# Shaping a minibinder for a toxin-activating lysine-acyltransferase

The target is a toxin-activating lysine-acyltransferase from Ascidiaceihabitans sp., or possibly one domain of it: MGTNKTDVPTSEEFTSTLGKASWLLAQSALHKNMPVSWIEPNIMAPLMFKQLRVFTRGNQPLAFLTWGYVSFAVSERLKHPDYQIALTDWRSGPDVAVVECVSPFVDGEQFKINFLKEVEQAKAARI

The starting design is an 81-residue minibinder: SIEERIAELSREFVKENPYDESDPKYGEKLKEFLNRKLGVSSDFSVEQAAAYENEDGYVNFLILFKYKGFRRWLPVAVKLN

Modelled complex:
Amino acid sequence: MGTNKTDVPTSEEFTSTLGKASWLLAQSALHKNMPVSWIEPNIMAPLMFKQLRVFTRGNQPLAFLTWGYVSFAVSERLKHPDYQIALTDWRSGPDVAVVECVSPFVDGEQFKINFLKEVEQAKAARI
Amino acid sequence: SIEERIAELSREFVKENPYDESDPKYGEKLKEFLNRKLGVSSDFSVEQAAAYENEDGYVNFLILFKYKGFRRWLPVAVKLN
């Protein structure tokens, strides 16, 4: 998908999505004790790239997922749980990689699988 | 404003250093250029910068900087031709 010259979220879109993501982090046993500073590189950065998706039921947030368009080298580094994603990693290459999936109410693995299937289907449909 | 000064310098950077989509350090080079031109202090630093090209022939930068105690995001688009 191409982007506009400064295709970033509006201030209102940014704060609304950040609020939903933060609320989901608070529901997540894995994330609720993370330092607030974790949010800048892991939530705000992909939000600025429009690479964060909130899944909902009605208006109720259920999960969110972040992804990068990454190089092979970055995809390998992302396999290591201690790796701190850098701003440049999010748009480092052509490959889609799920970076975070926060799913406190339902199985997060299925969100990842379904998202990647959608990506593959979208690539096939462009032909 | 500091944002306008950063944007001006980013345009200067692209003129002096043509965008190279194969250079994974292009954004880091912008960060270093901005820090050199503006000076790093307790009140200012560019913390990270990323570069990517879009379909309209622009290079886009996303710049994270610290200014007077606040960390701020600045998108900058520079036309390549």

The target's site combines helical hydrophobic residues (M44, A45, M48, F49 and L87) with polar E40, T88 and R91 and an N-terminal loop. The binder faces it with three strands. All structures and binding outcomes here are computational estimates, and none has been measured. Each mutant is built from the running best, initially the starting design, and compared with it.

## The strands facing target E40 and F49

Problem: What does R to K at position 71, on the binder's third strand, do?

Solution: The mutant is about level by the score and is not kept. Lysine gives up arginine's packing against target E40 but retains the salt bridge, suggesting that the charge pairing matters more.

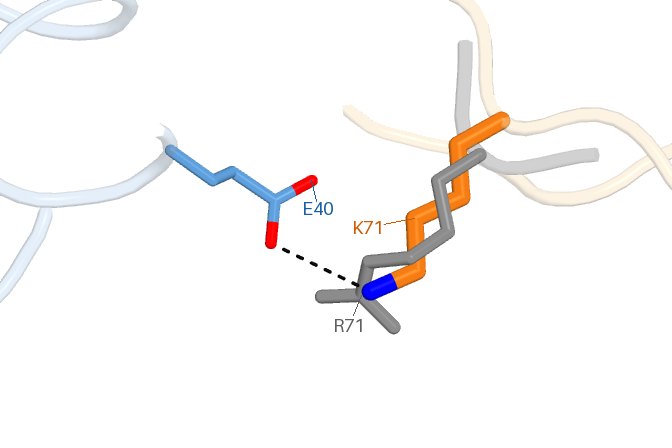
R to K at position 71, with the old side chain gray, the new one orange and target E40 blue. These views use one predicted model apiece and draw its polar contacts as dashes; the text counts only contacts that most of the models share.

Problem: How do L to A at position 62 and L to F at position 64, both on strand two, fare together?

Solution: Binding is far less likely, by the model. Binder L62 rests against target M48, F49 and L87, and L64 against target E40, but the mutant has no reliable placement. A cavity at 62 or crowding at 64 could be responsible.

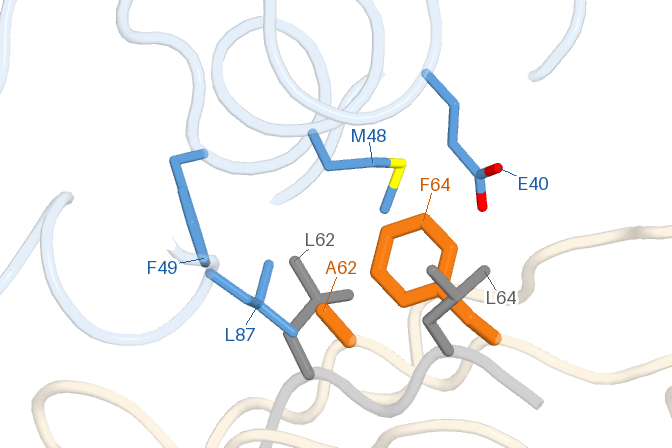
L to A at position 62 and L to F at position 64, with target E40, M48, F49 and L87.

Problem: What follows from R to H at position 71?

Solution: This mutant is far inferior by the score, and its binding position is uncertain. Histidine is shorter than arginine and mostly neutral, so it probably cannot sustain the salt bridge to target E40.

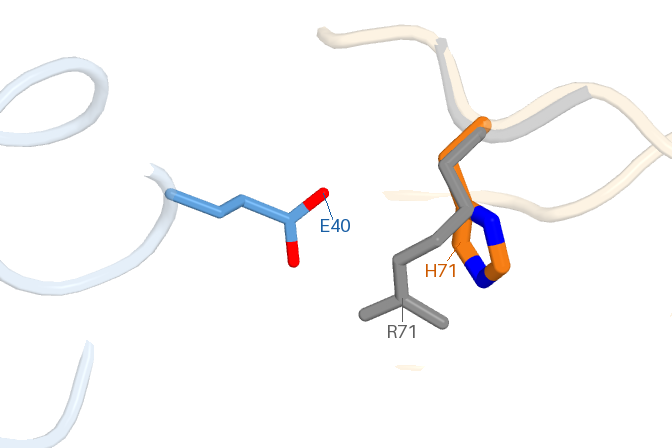
R to H at position 71, overlaid on the earlier pose beside target E40.

## The edge along the target's N-terminal loop

Problem: What happens on strand one with Y to E at position 52 and N to R at position 54?

Solution: By the model, the mutant is much less likely to bind. Binder Y52 lies against target F49 and R91, while N54 grazes target K5. No convincing complex emerges after the swaps. Losing the aromatic ring may hurt, as may placing a positive charge near a lysine.

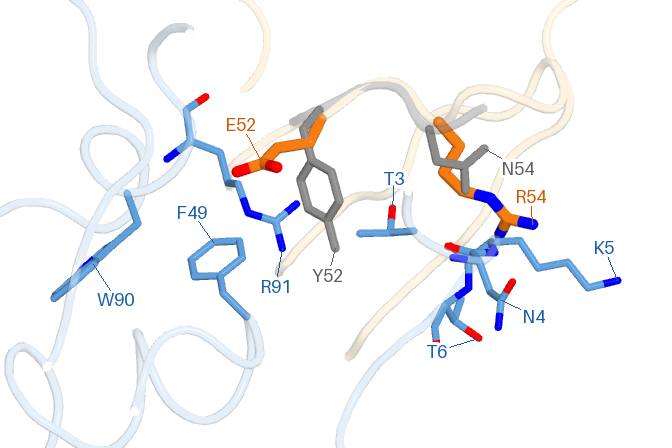
Y to E at position 52 and N to R at position 54, overlaid on the earlier pose near target K5, F49 and R91.

Problem: How about D to E at position 56, in a loop, with Y to F at position 58, on strand two?

Solution: The score hardly moves, and the running best stands. The binder shifts: position 56 loses its faint contact with target K5, and the ring at 58 moves from target K5 to N4. This edge seems to tolerate some rearrangement.

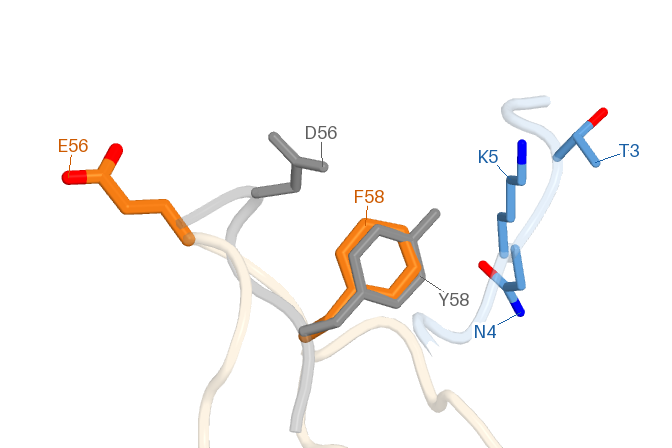
Y to F at position 58 and D to E at position 56, with target T3, N4 and K5.

Problem: Where does N to L at position 60, on strand two, leave the design?

Solution: It is far inferior by the score, with no dependable binding arrangement. Binder N60 only brushes target K5 and T6, so its contacts do not explain so large a loss. Leucine may be ill suited to these polar neighbors.

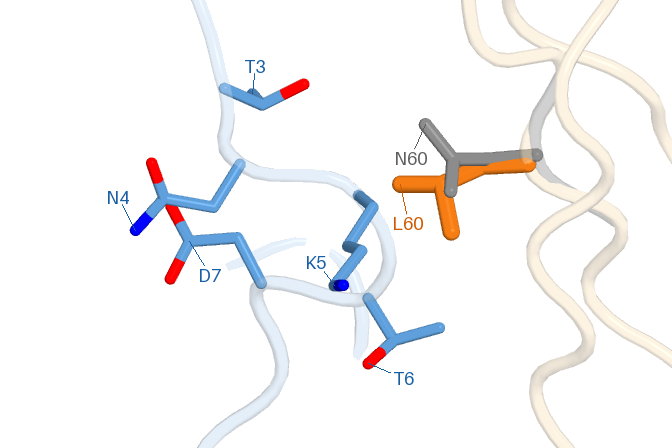
N to L at position 60, overlaid on the earlier pose beside target T3 through D7.

## The hydrophobic patch and its surroundings

Problem: What is the effect of W to F at position 73, on strand three?

Solution: The mutant is superior by the score and becomes the running best. Both rings contact target M44, A45 and M48, but phenylalanine meets target E40 in place of L87. The smaller ring may sit more comfortably on this helical surface while still covering its hydrophobic side chains.

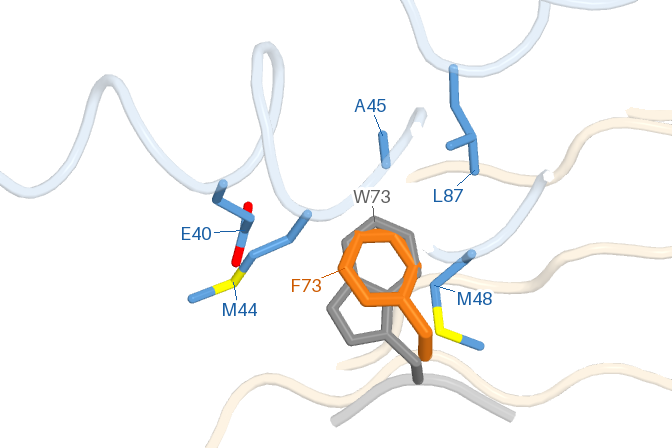
W to F at position 73, with target E40, M44, A45, M48 and L87.

Problem: With F73 in place, what comes of R to H at position 71 plus P to I at position 75, on the same strand?

Solution: The model makes binding far less likely. Binder R71 pairs with target E40 and P75 lies by the target's N-terminal loop, whereas the mutant cannot be placed with confidence. Histidine alone is damaging in the starting design, so isoleucine need not be the cause.

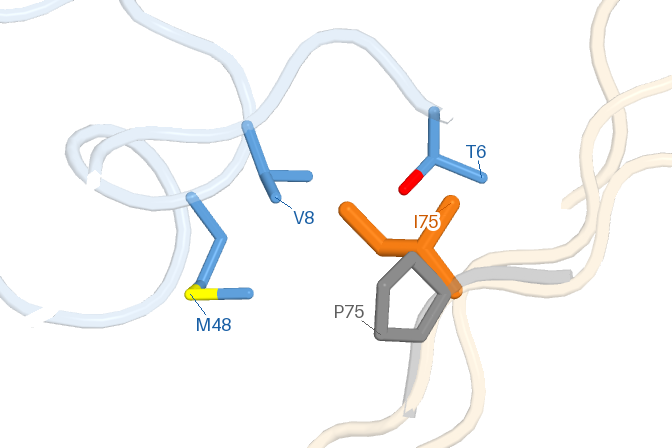
P to I at position 75, overlaid on the earlier pose near target T6, V8 and M48.

Problem: How does K to P at position 79, further along strand three, compare?

Solution: It is roughly equal by the score and is not adopted. Neither residue holds a steady contact with the target. Proline often disrupts strands, but may be tolerated this close to the chain's end.

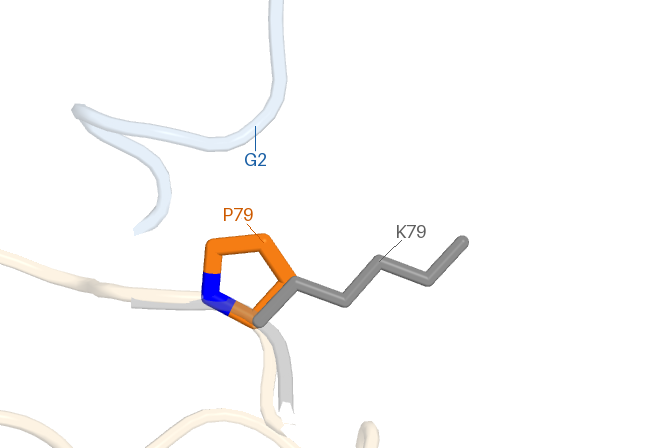
K to P at position 79, with target G2.

Problem: What does L to F at position 62 do?

Solution: By the score, it is greatly inferior. Leucine fits among target M48, F49 and L87, while phenylalanine yields no trustworthy pose. The ring is probably too bulky or rigid for this space, despite being hydrophobic.

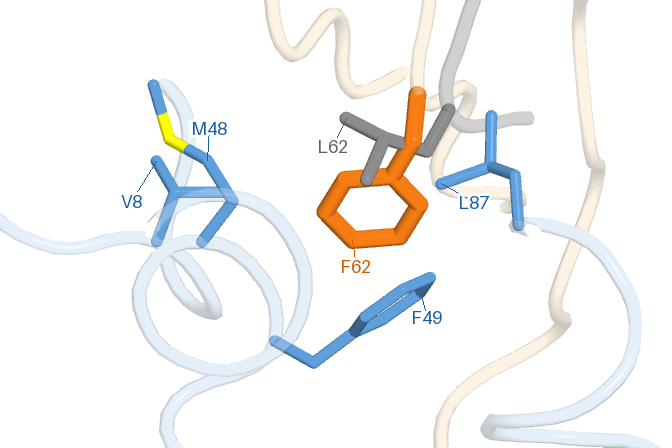
L to F at position 62, with target V8, M48, F49 and L87.

## The rims at target L87 and E40, and the patch between

Problem: How does the design respond to A to V at position 50, on strand one?

Solution: It is less likely to bind, by the model. Valine keeps alanine's contacts with target L87 and T88, but binder L62 loses target L87 while binder P75 gains target M48. The added bulk appears to disturb neighboring packing.

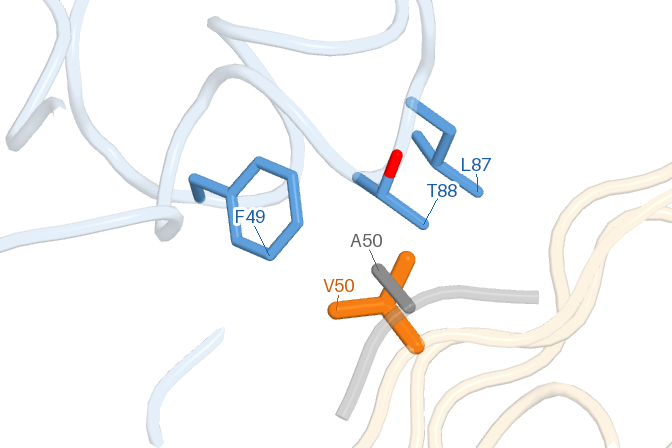
A to V at position 50, with target F49, L87 and T88.

Problem: What about N in place of R at position 71?

Solution: The swap is inferior by the score. Asparagine still lies against target E40, but a hydrogen bond replaces the salt bridge. Together with the lysine and histidine mutants, this suggests a preference for positive charge, with a neutral hydrogen bond as a partial substitute.

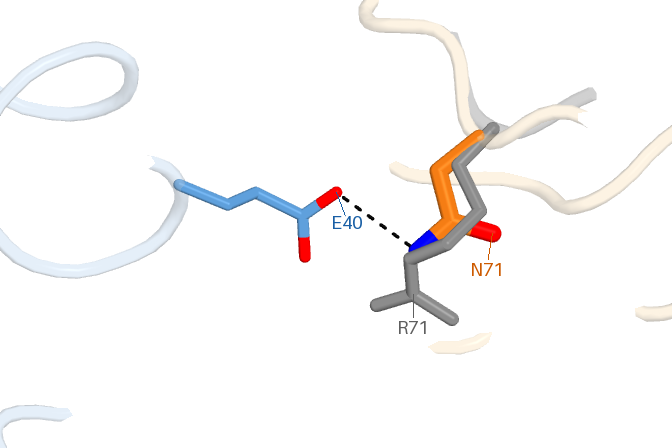
R to N at position 71, with target E40.

Problem: What results from A to Q at position 49, on strand one?

Solution: Binding is about as likely as before, by the model, so alanine stays. Light contact with target L87 and T88 gives way to a hydrogen bond between the backbones of binder Q49 and target T88. Binder A50 trades target T88 for F49, F73 gains target L87, and R71 loses its packing against target E40. These changes may cancel out.

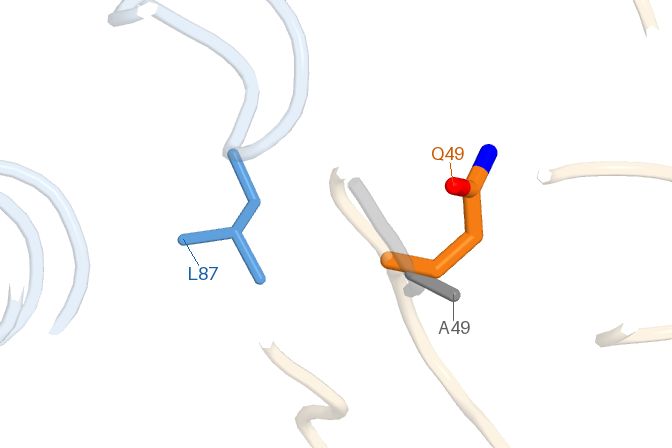
A to Q at position 49, with target L87.

Problem: How do A to H at position 49 and L to I at position 64 fare?

Solution: The pair is far inferior by the score and gives no settled complex. In the running best, A49 skims target L87 and T88, and L64 leans on target E40. Either histidine's bulk or isoleucine's branching near the backbone could spoil the fit.

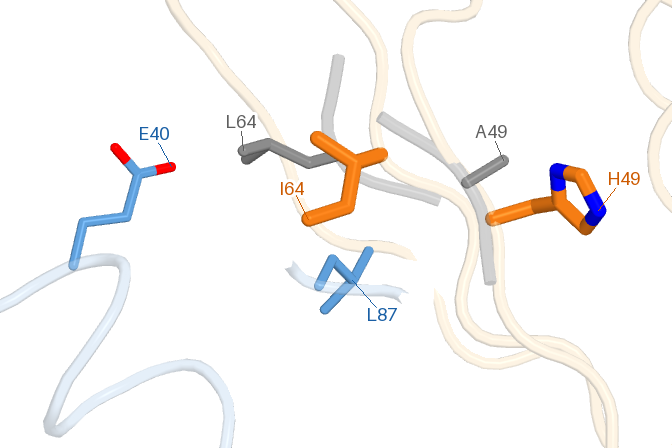
L to I at position 64 and A to H at position 49, with target E40 and L87.

Problem: What happens with Q to L at position 48, on strand one?

Solution: The mutant is much less likely to bind, by the model, and its placement is unresolved. Glutamine touches target L87 and hydrogen-bonds to its backbone. Leucine's wholly nonpolar side chain may be a poor neighbor for that backbone.

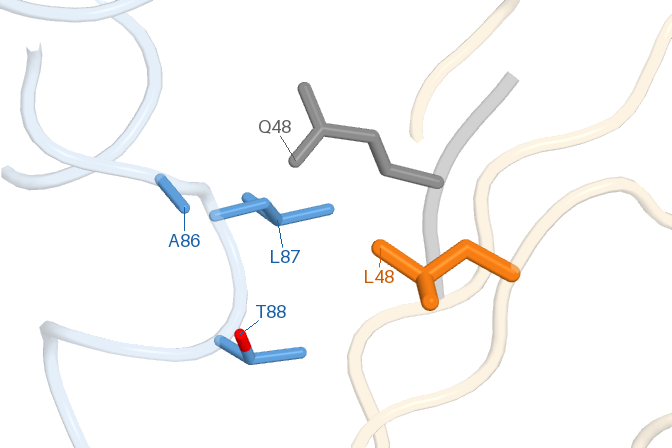
Q to L at position 48, with target A86, L87 and T88.

Problem: Where do Y to F at position 52 and L to I at position 64 lead?

Solution: The result is far inferior by the score. Binder Y52 normally meets target F49 and R91, and L64 meets target E40, but no credible pose shows what replaces these contacts. Isoleucine at 64 is shared with another poor mutant, which makes it suspect, though the lost tyrosine hydroxyl could also matter.

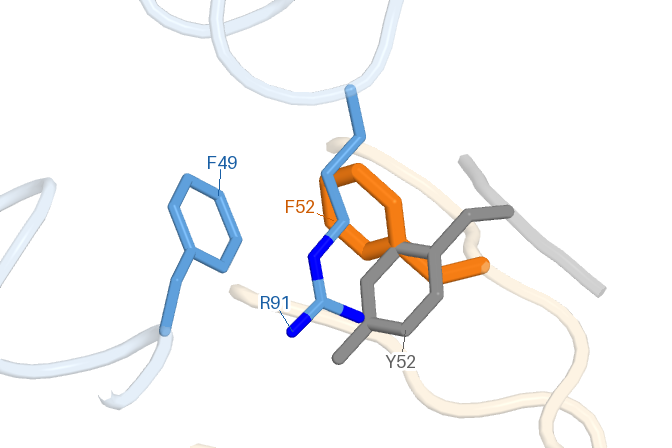
Y to F at position 52, with target F49 and R91.

Problem: What comes of R to E at position 11, in the binder's first helix, with L to I at position 62?

Solution: This mutant is more likely to bind, by the model, and both swaps join the running best. Binder E11 grazes target G2, where arginine has no steady contact, and I62 keeps target M48, F49 and L87. Binder A50 gains target F49 and P75 gains target M48, while R71 loses packing against target E40. The hydrophobic face may seat more closely, but neither swap can be credited alone.

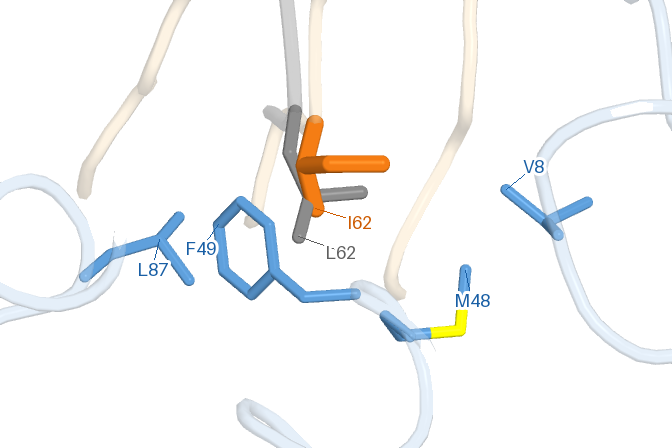
L to I at position 62, with target V8, M48, F49 and L87.

Problem: How do Q to D at position 48 and N to G at position 54 compare?

Solution: They are about even by the score and are not carried forward. Aspartate still touches target L87 but lacks the hydrogen bond, and glycine drops a faint contact with target D7. Given leucine's result, polarity at 48 may matter more than that particular bond.

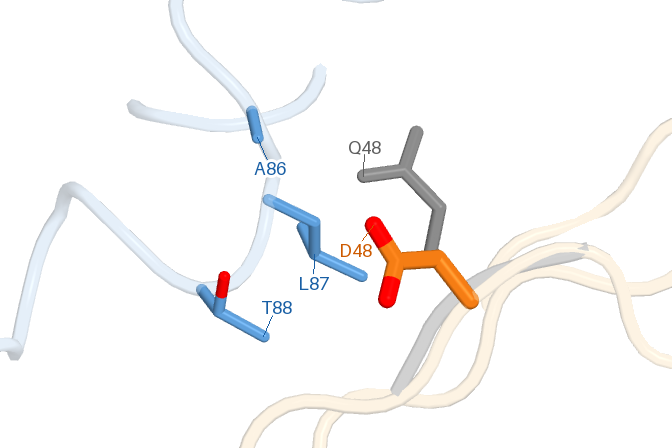
Q to D at position 48, with target A86, L87 and T88.

## The whole interface

The overall best carries W to F at position 73, R to E at position 11 and L to I at position 62. It is far superior to the start by the score, and its interface is predicted with confidence.

Its sequence is: SIEERIAELSEEFVKENPYDESDPKYGEKLKEFLNRKLGVSSDFSVEQAAAYENEDGYVNFIILFKYKGFRRFLPVAVKLN

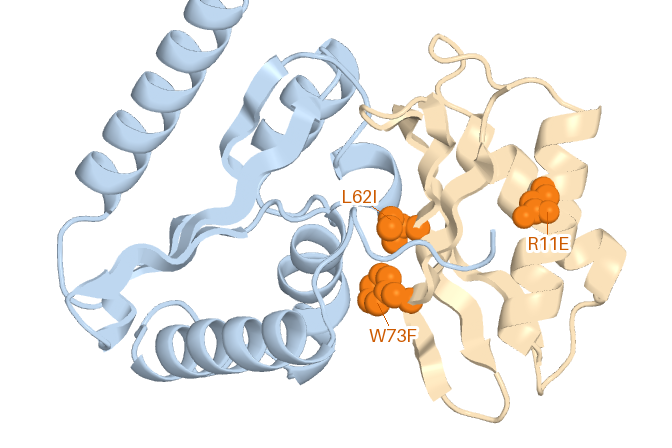
The final complex, with the target pale blue, the binder pale orange and side chains that differ from the start as orange spheres.

The predictions favor a binder whose strands present closely sized hydrophobic side chains. Phenylalanine at 73 covers target M44, A45 and M48, isoleucine at 62 meets target M48, F49 and L87, and a small alanine at 50 fits against target F49, L87 and T88. Binder Y52 on target F49 and R91, L64 on target E40, and P75 on target V8 and M48 complete the face, although none of these three is tested alone.

Around that face, the predictions favor arginine or lysine at 71 to pair with target E40, and a polar residue at 48 beside target L87. They disfavor extra bulk at 50 and 62, histidine or asparagine at 71, and leucine at 48 or 60. Replacing L64 also calls for caution, since every paired mutant that does so is far less likely to bind, by the model.